# Shaping a nanobody against a putative Se/S carrier protein

A lone tryptophan sits in a helix near the end of our target, a putative Se/S carrier protein-like domain-containing protein from Thermacetogenium phaeum. The site around it includes a methionine and a leucine from that helix, a hydrophobic strand, and another helix bearing a glutamate.

Target sequence: MADGGGSFAVTVFTFPSTHYALKAEKICQEAGVKALLIPLPRDIRADCGLALILRPAMRLRAEELLKGQDVRWDGVHQLAGEGRQGRMWKNLLADPGEGE

Starting nanobody: QVQLVESGGGSVQAGGSLRLSCAASGYTFKYSLVAWFRQAPGKGDERVAVILIVLNRTNYADSVKGRFTISQDNAKNTVYLQMNSLKPEDTALYYCASIQIDPGFTLLDNWGQGTQVTVSS

Every structure and change in binding described here is computed, not measured. Numbering runs sequentially along each chain, without an antibody scheme. Target residues are marked as such, and the rest are the nanobody's. Each variant is built on the running best and compared with it.

## CDR3 and CDR1 around the hydrophobic strand

What happens when leucine and isoleucine trade places in CDR3, with I101L and L107I? I101 lies against target V12, I38, L40 and L79 and shares a backbone hydrogen bond with target P39, while L107 meets target W89. Predicted binding holds level, so the starting design stays. L101 keeps only target I38 and L40, while I107 adds target L79 and Q85, perhaps in compensation.

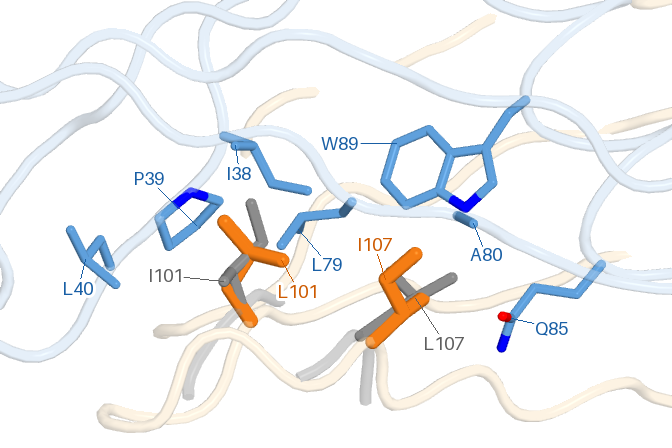
I101L and L107I near target I38, L40 and W89, with old side chains gray, new ones orange and target residues blue. Dashes in these pictures mark polar contacts in a single prediction; a bond that most other predictions lack is treated as absent in the text.

How do the smaller side chains of L33V and L55T fare? L33 in CDR1 grazes target L36 through P39 and L92, and L55 in CDR2 brushes target L22 and L50. The variant scores alongside the running best and is set aside. V33 settles against target I38, and T55 stays marginal. Neither leucine seems to have much contact to lose here.

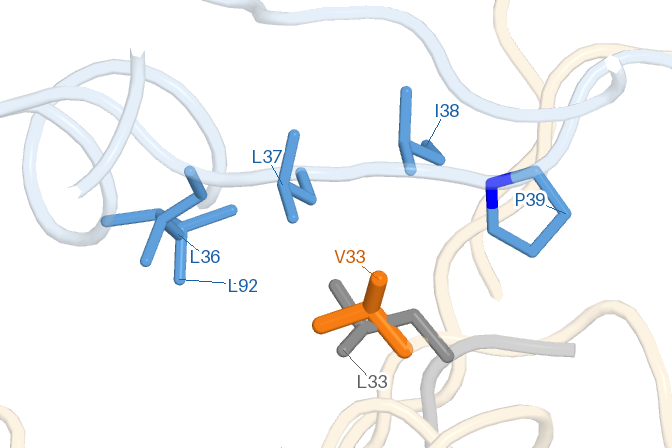
L33V beside target L36, I38, P39 and L92.

What does Y31D do, putting an acid in place of a CDR1 ring that only skims target P39? It brings a predicted gain and becomes the running best. D31 is just as peripheral, but L33 now meets target L36 and R57 meets target L22, while F105 leaves target T14. Removing the ring may let the loops settle differently.

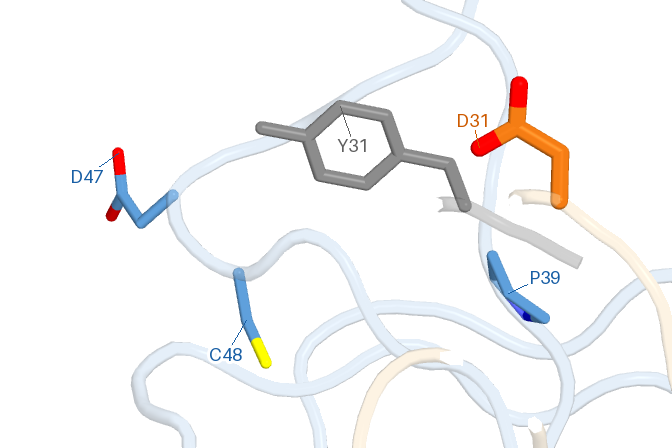
Y31D near target P39, D47 and C48.

## The outer stretch of CDR3

Does a ring matter in L107F? Here L107 touches target V10, L79 and W89, with a backbone hydrogen bond to target E82. Affinity is expected to stay about the same, and leucine remains. F107 adds target A80, G81 and Q85 but loses the hydrogen bond, possibly an even trade.

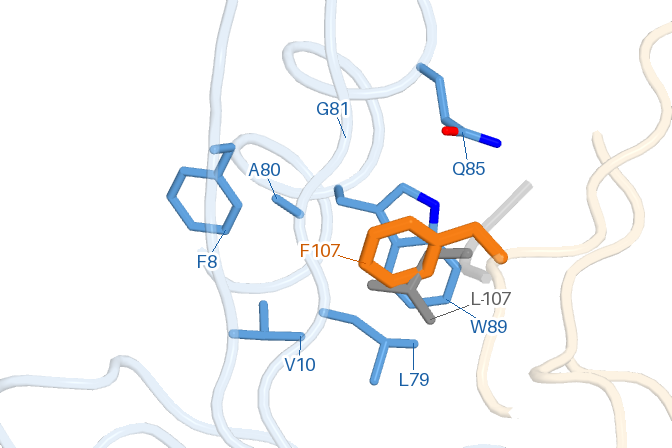
L107F among target V10, L79, Q85 and W89.

What about L108M next door, where leucine rests against target E82? Little change is predicted, and the replacement is dropped. Methionine only grazes target Q85 and W89, which suggests that the old contact contributes little.

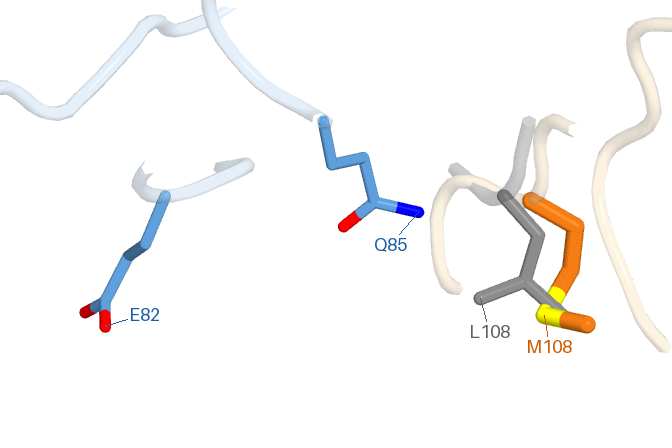
L108M near target E82 and Q85.

How does F105V affect a position that leans on target H77 and L79? It is predicted to destabilize the complex, so F105 stays. Valine reaches the same partners, and contacts elsewhere both come and go, leaving no clear explanation. A smaller side chain may simply bury less surface.

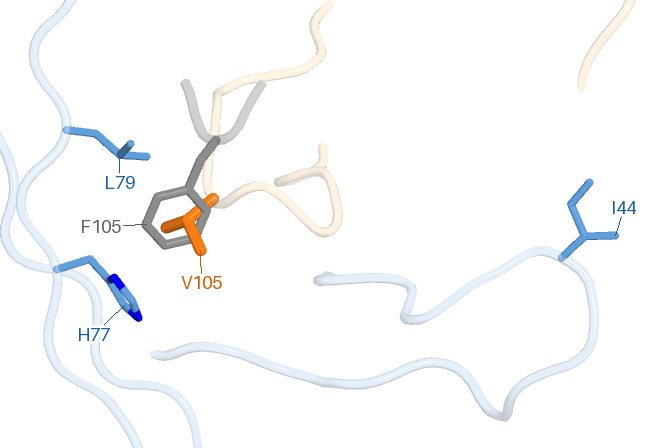
F105V with target I44, H77 and L79.

## The loops facing the helices

What follows from pairing R57H in CDR2 with I99L in CDR3? R57 forms a salt bridge with target E25 and touches target L22, while I99 contacts target W89 and L92. The pair is expected to enhance affinity, and both replacements carry forward. H57 hydrogen-bonds to target E25, L99 adds target M88, and framework D45 gains a hydrogen bond to target N91. Leucine's shape may suit the helix's oily face, though neither replacement can be credited alone.

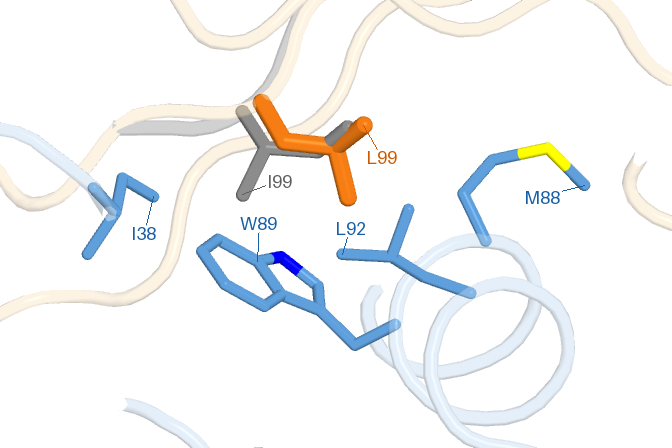
I99L among target I38, M88, W89 and L92.

What if L33A trims a leucine that now sits against target I38 and L92? The result is a predicted tie, and L33 is retained. Alanine has only faint contact with target I38 and P39. Meanwhile L99 reaches target I38 and N59 hydrogen-bonds to target E25, which may make up the difference.

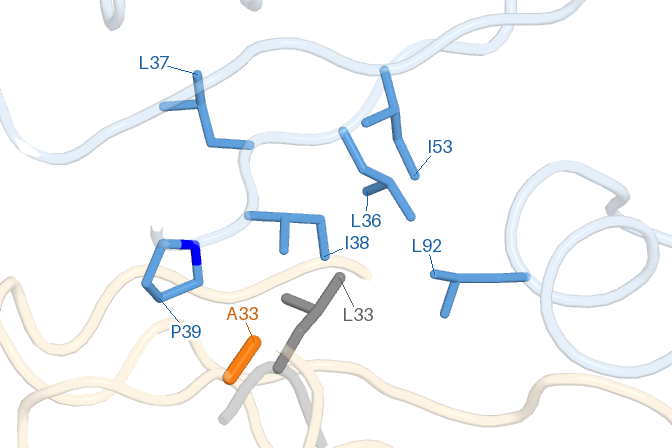
L33A near target L36, I38, P39 and L92.

How does CDR3 respond to Q100G with D109N? Q100 hardly reaches target I38 and W89, whereas D109 lies on target M88 and W89. This variant scores above the running best and takes its place. G100 has no lasting contact, but N109 meets target R84, Q85 and M88 and hydrogen-bonds to that glutamine. A neutral amide may be easier to bury than an acid, or glycine may relax the loop. Their effects cannot be separated here.

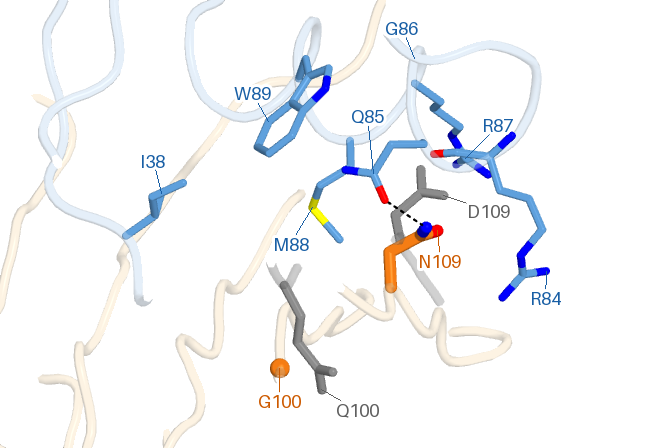
Q100G and D109N with target I38, R84, Q85, M88 and W89.

## CDR2 and its neighbors on the strand

What comes of the polar replacements S32D and L52T? S32 sits at the fringe of target P39, and L52 covers target I38, P39 and L50. The answer is a predicted loss, so neither is kept. T52 hydrogen-bonds to the backbone of target L37 and retains target P39, but the pose shifts and H57 no longer nestles against target L22 and E25. Reduced hydrophobic cover is a plausible cause, as is the added charge.

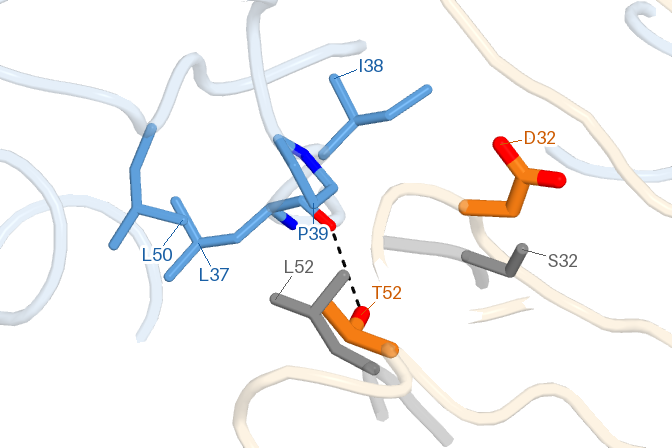
S32D and L52T by target L37, I38, P39 and L50.

Does L55V change anything, now that L55 contacts target T18, L22 and L50? Modelled binding hardly moves, and the running best stands. Valine retains just a light touch on target L50, so this patch appears to add little.

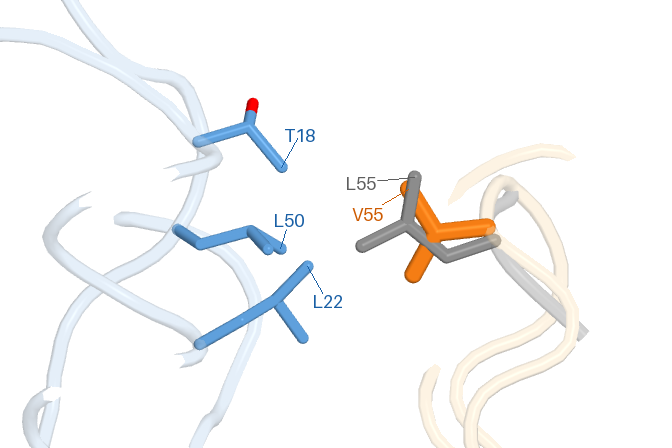
L55V facing target T18, L22 and L50.

How does the strand take the aromatic pair L33F and L52Y? Both leucines touch target I38 and P39, with L33 also on target L36 and L52 on target L50. The variant scores far below the running best and is discarded. No reliable pose emerges, so contacts cannot explain it, though the rings may crowd the strand.

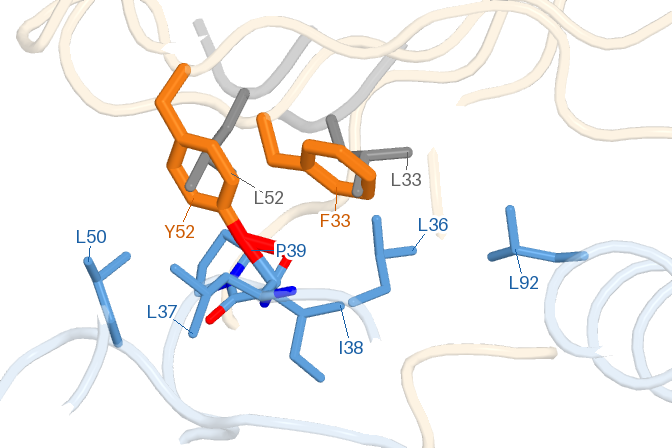
L33F and L52Y with target L36, I38, P39 and L50.

## Loop bases and edges

What does S98E do at the base of CDR3, where serine just brushes target M88? It is expected to reduce affinity, and serine stays. Glutamate finds no steady partner, the pose moves, and the hydrogen bond from D45 to target N91 disappears. A longer, charged side chain probably fits poorly this close to the helix's hydrophobic face.

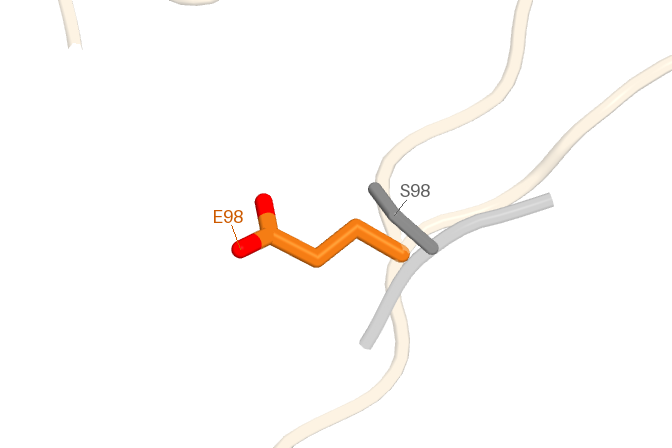
S98E, with no target residue near enough to draw.

And D31G, which removes an acid in glancing contact with target P39? Predicted affinity is essentially unchanged, so D31 remains. Glycine grazes the same proline. The earlier predicted gain at this position therefore probably owes more to losing tyrosine than to adding charge.

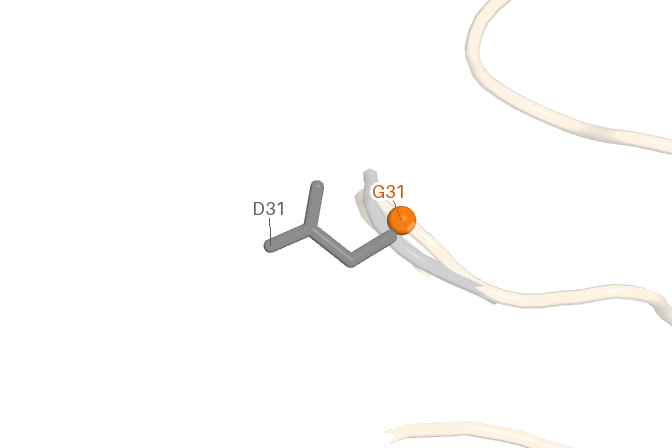
D31G, with no target residue within drawing range.

Where does A35E with L55I lead? A35 in CDR1 lightly touches target L92, and L55 rests on target T18, L22 and L50. A large predicted loss rules the pair out. The complex cannot be placed with confidence, so there are no contacts to read. Since position 55 tolerates valine and threonine, a glutamate forced toward target L92 is the likelier cause, though it is not tested alone.

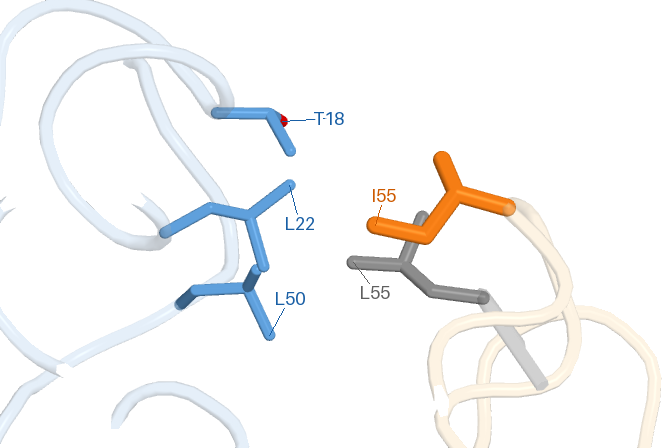
L55I beside target T18, L22 and L50.

## Between the strand and the tryptophan helix

How does L107F behave in the current CDR3, where L107 touches target P41 and W89? It scores about level again and is not adopted. The ring keeps both partners and adds target Q85, while N109 loses target R84. Either hydrophobic side chain seems adequate.

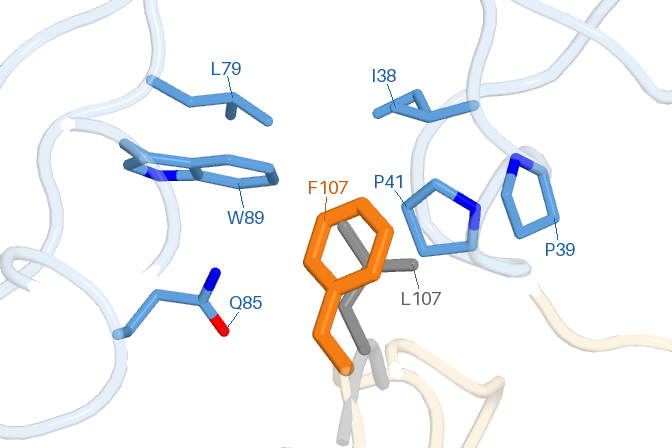
L107F near target P41, Q85 and W89.

What happens with S32V and L33K in CDR1? S32 skirts target P39, and L33 lies along target L36, I38 and P39. The pair is predicted to destabilize the complex severely and is left behind. Without a dependable pose the reason is uncertain, but burying lysine's charge against an oily strand would be costly, and valine could also disturb the loop.

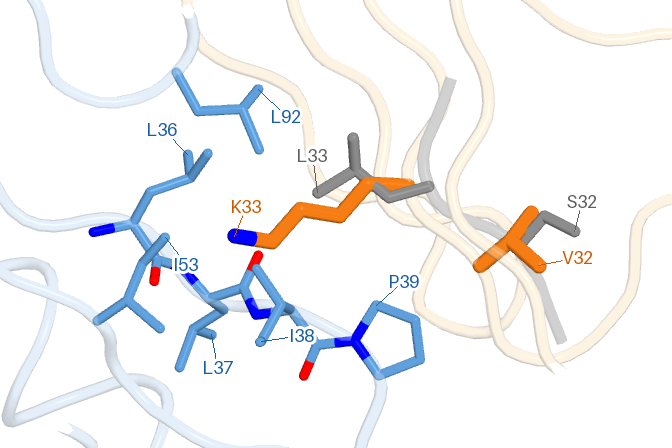
S32V and L33K laid onto the earlier design's pose, near target L36, I38 and P39.

What is the effect of I101K with N109V? I101 now touches target P39, while N109 contacts target R84, Q85 and M88, with a hydrogen bond to the glutamine. Neither gain nor loss is predicted, and the running best holds. K101 hydrogen-bonds to the backbones of target L40 and D47, while V109 keeps target Q85 and M88 without its hydrogen bond. These changes may cancel.

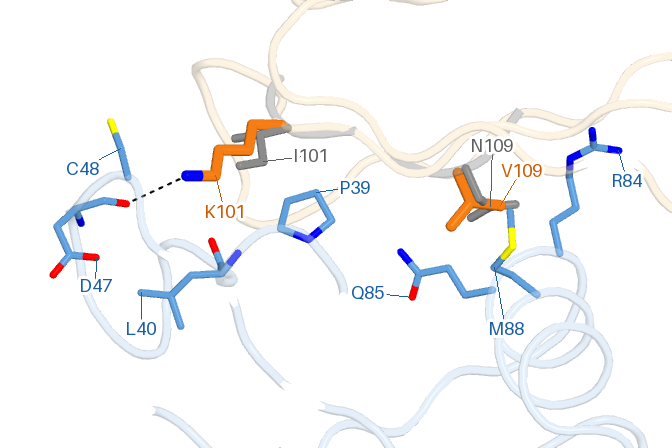
I101K and N109V with target P39, L40, D47, Q85 and M88.

## The whole interface

The overall best design carries Y31D, R57H, I99L, Q100G and D109N. It scores far above the start, and its interface is predicted with confidence.

Final sequence: QVQLVESGGGSVQAGGSLRLSCAASGYTFKDSLVAWFRQAPGKGDERVAVILIVLNHTNYADSVKGRFTISQDNAKNTVYLQMNSLKPEDTALYYCASLGIDPGFTLLNNWGQGTQVTVSS

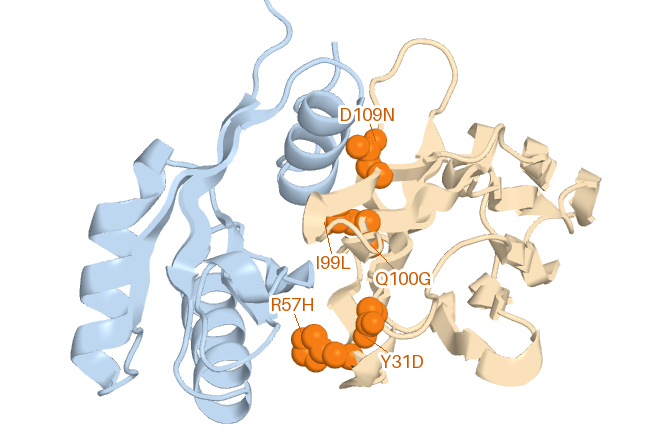
The final complex, with the target pale blue, the nanobody pale orange and side chains that differ from the start as orange spheres.

The predictions favor medium-sized hydrophobic side chains over the target's L36 to P39 stretch. Leucine suits position 52, while position 33 accepts leucine, valine or alanine. L99 and L107 meet target W89, and framework F37 and W111 cover target L92 and M88, respectively.

Around that core, the models favor polar partners: H57 and N59 for target E25, D45 for target R87 and N91, and N109 for target Q85, although valine at 109 is tolerated alongside K101. Position 31 does better with aspartate or glycine than with tyrosine, and positions 55 and 108 allow modest changes.

The predictions argue against shrinking F105 to valine or putting glutamate at 98. With less certainty, because these replacements come in pairs, they also disfavor charges at 32, 33 or 35, threonine at 52, and rings at both 33 and 52.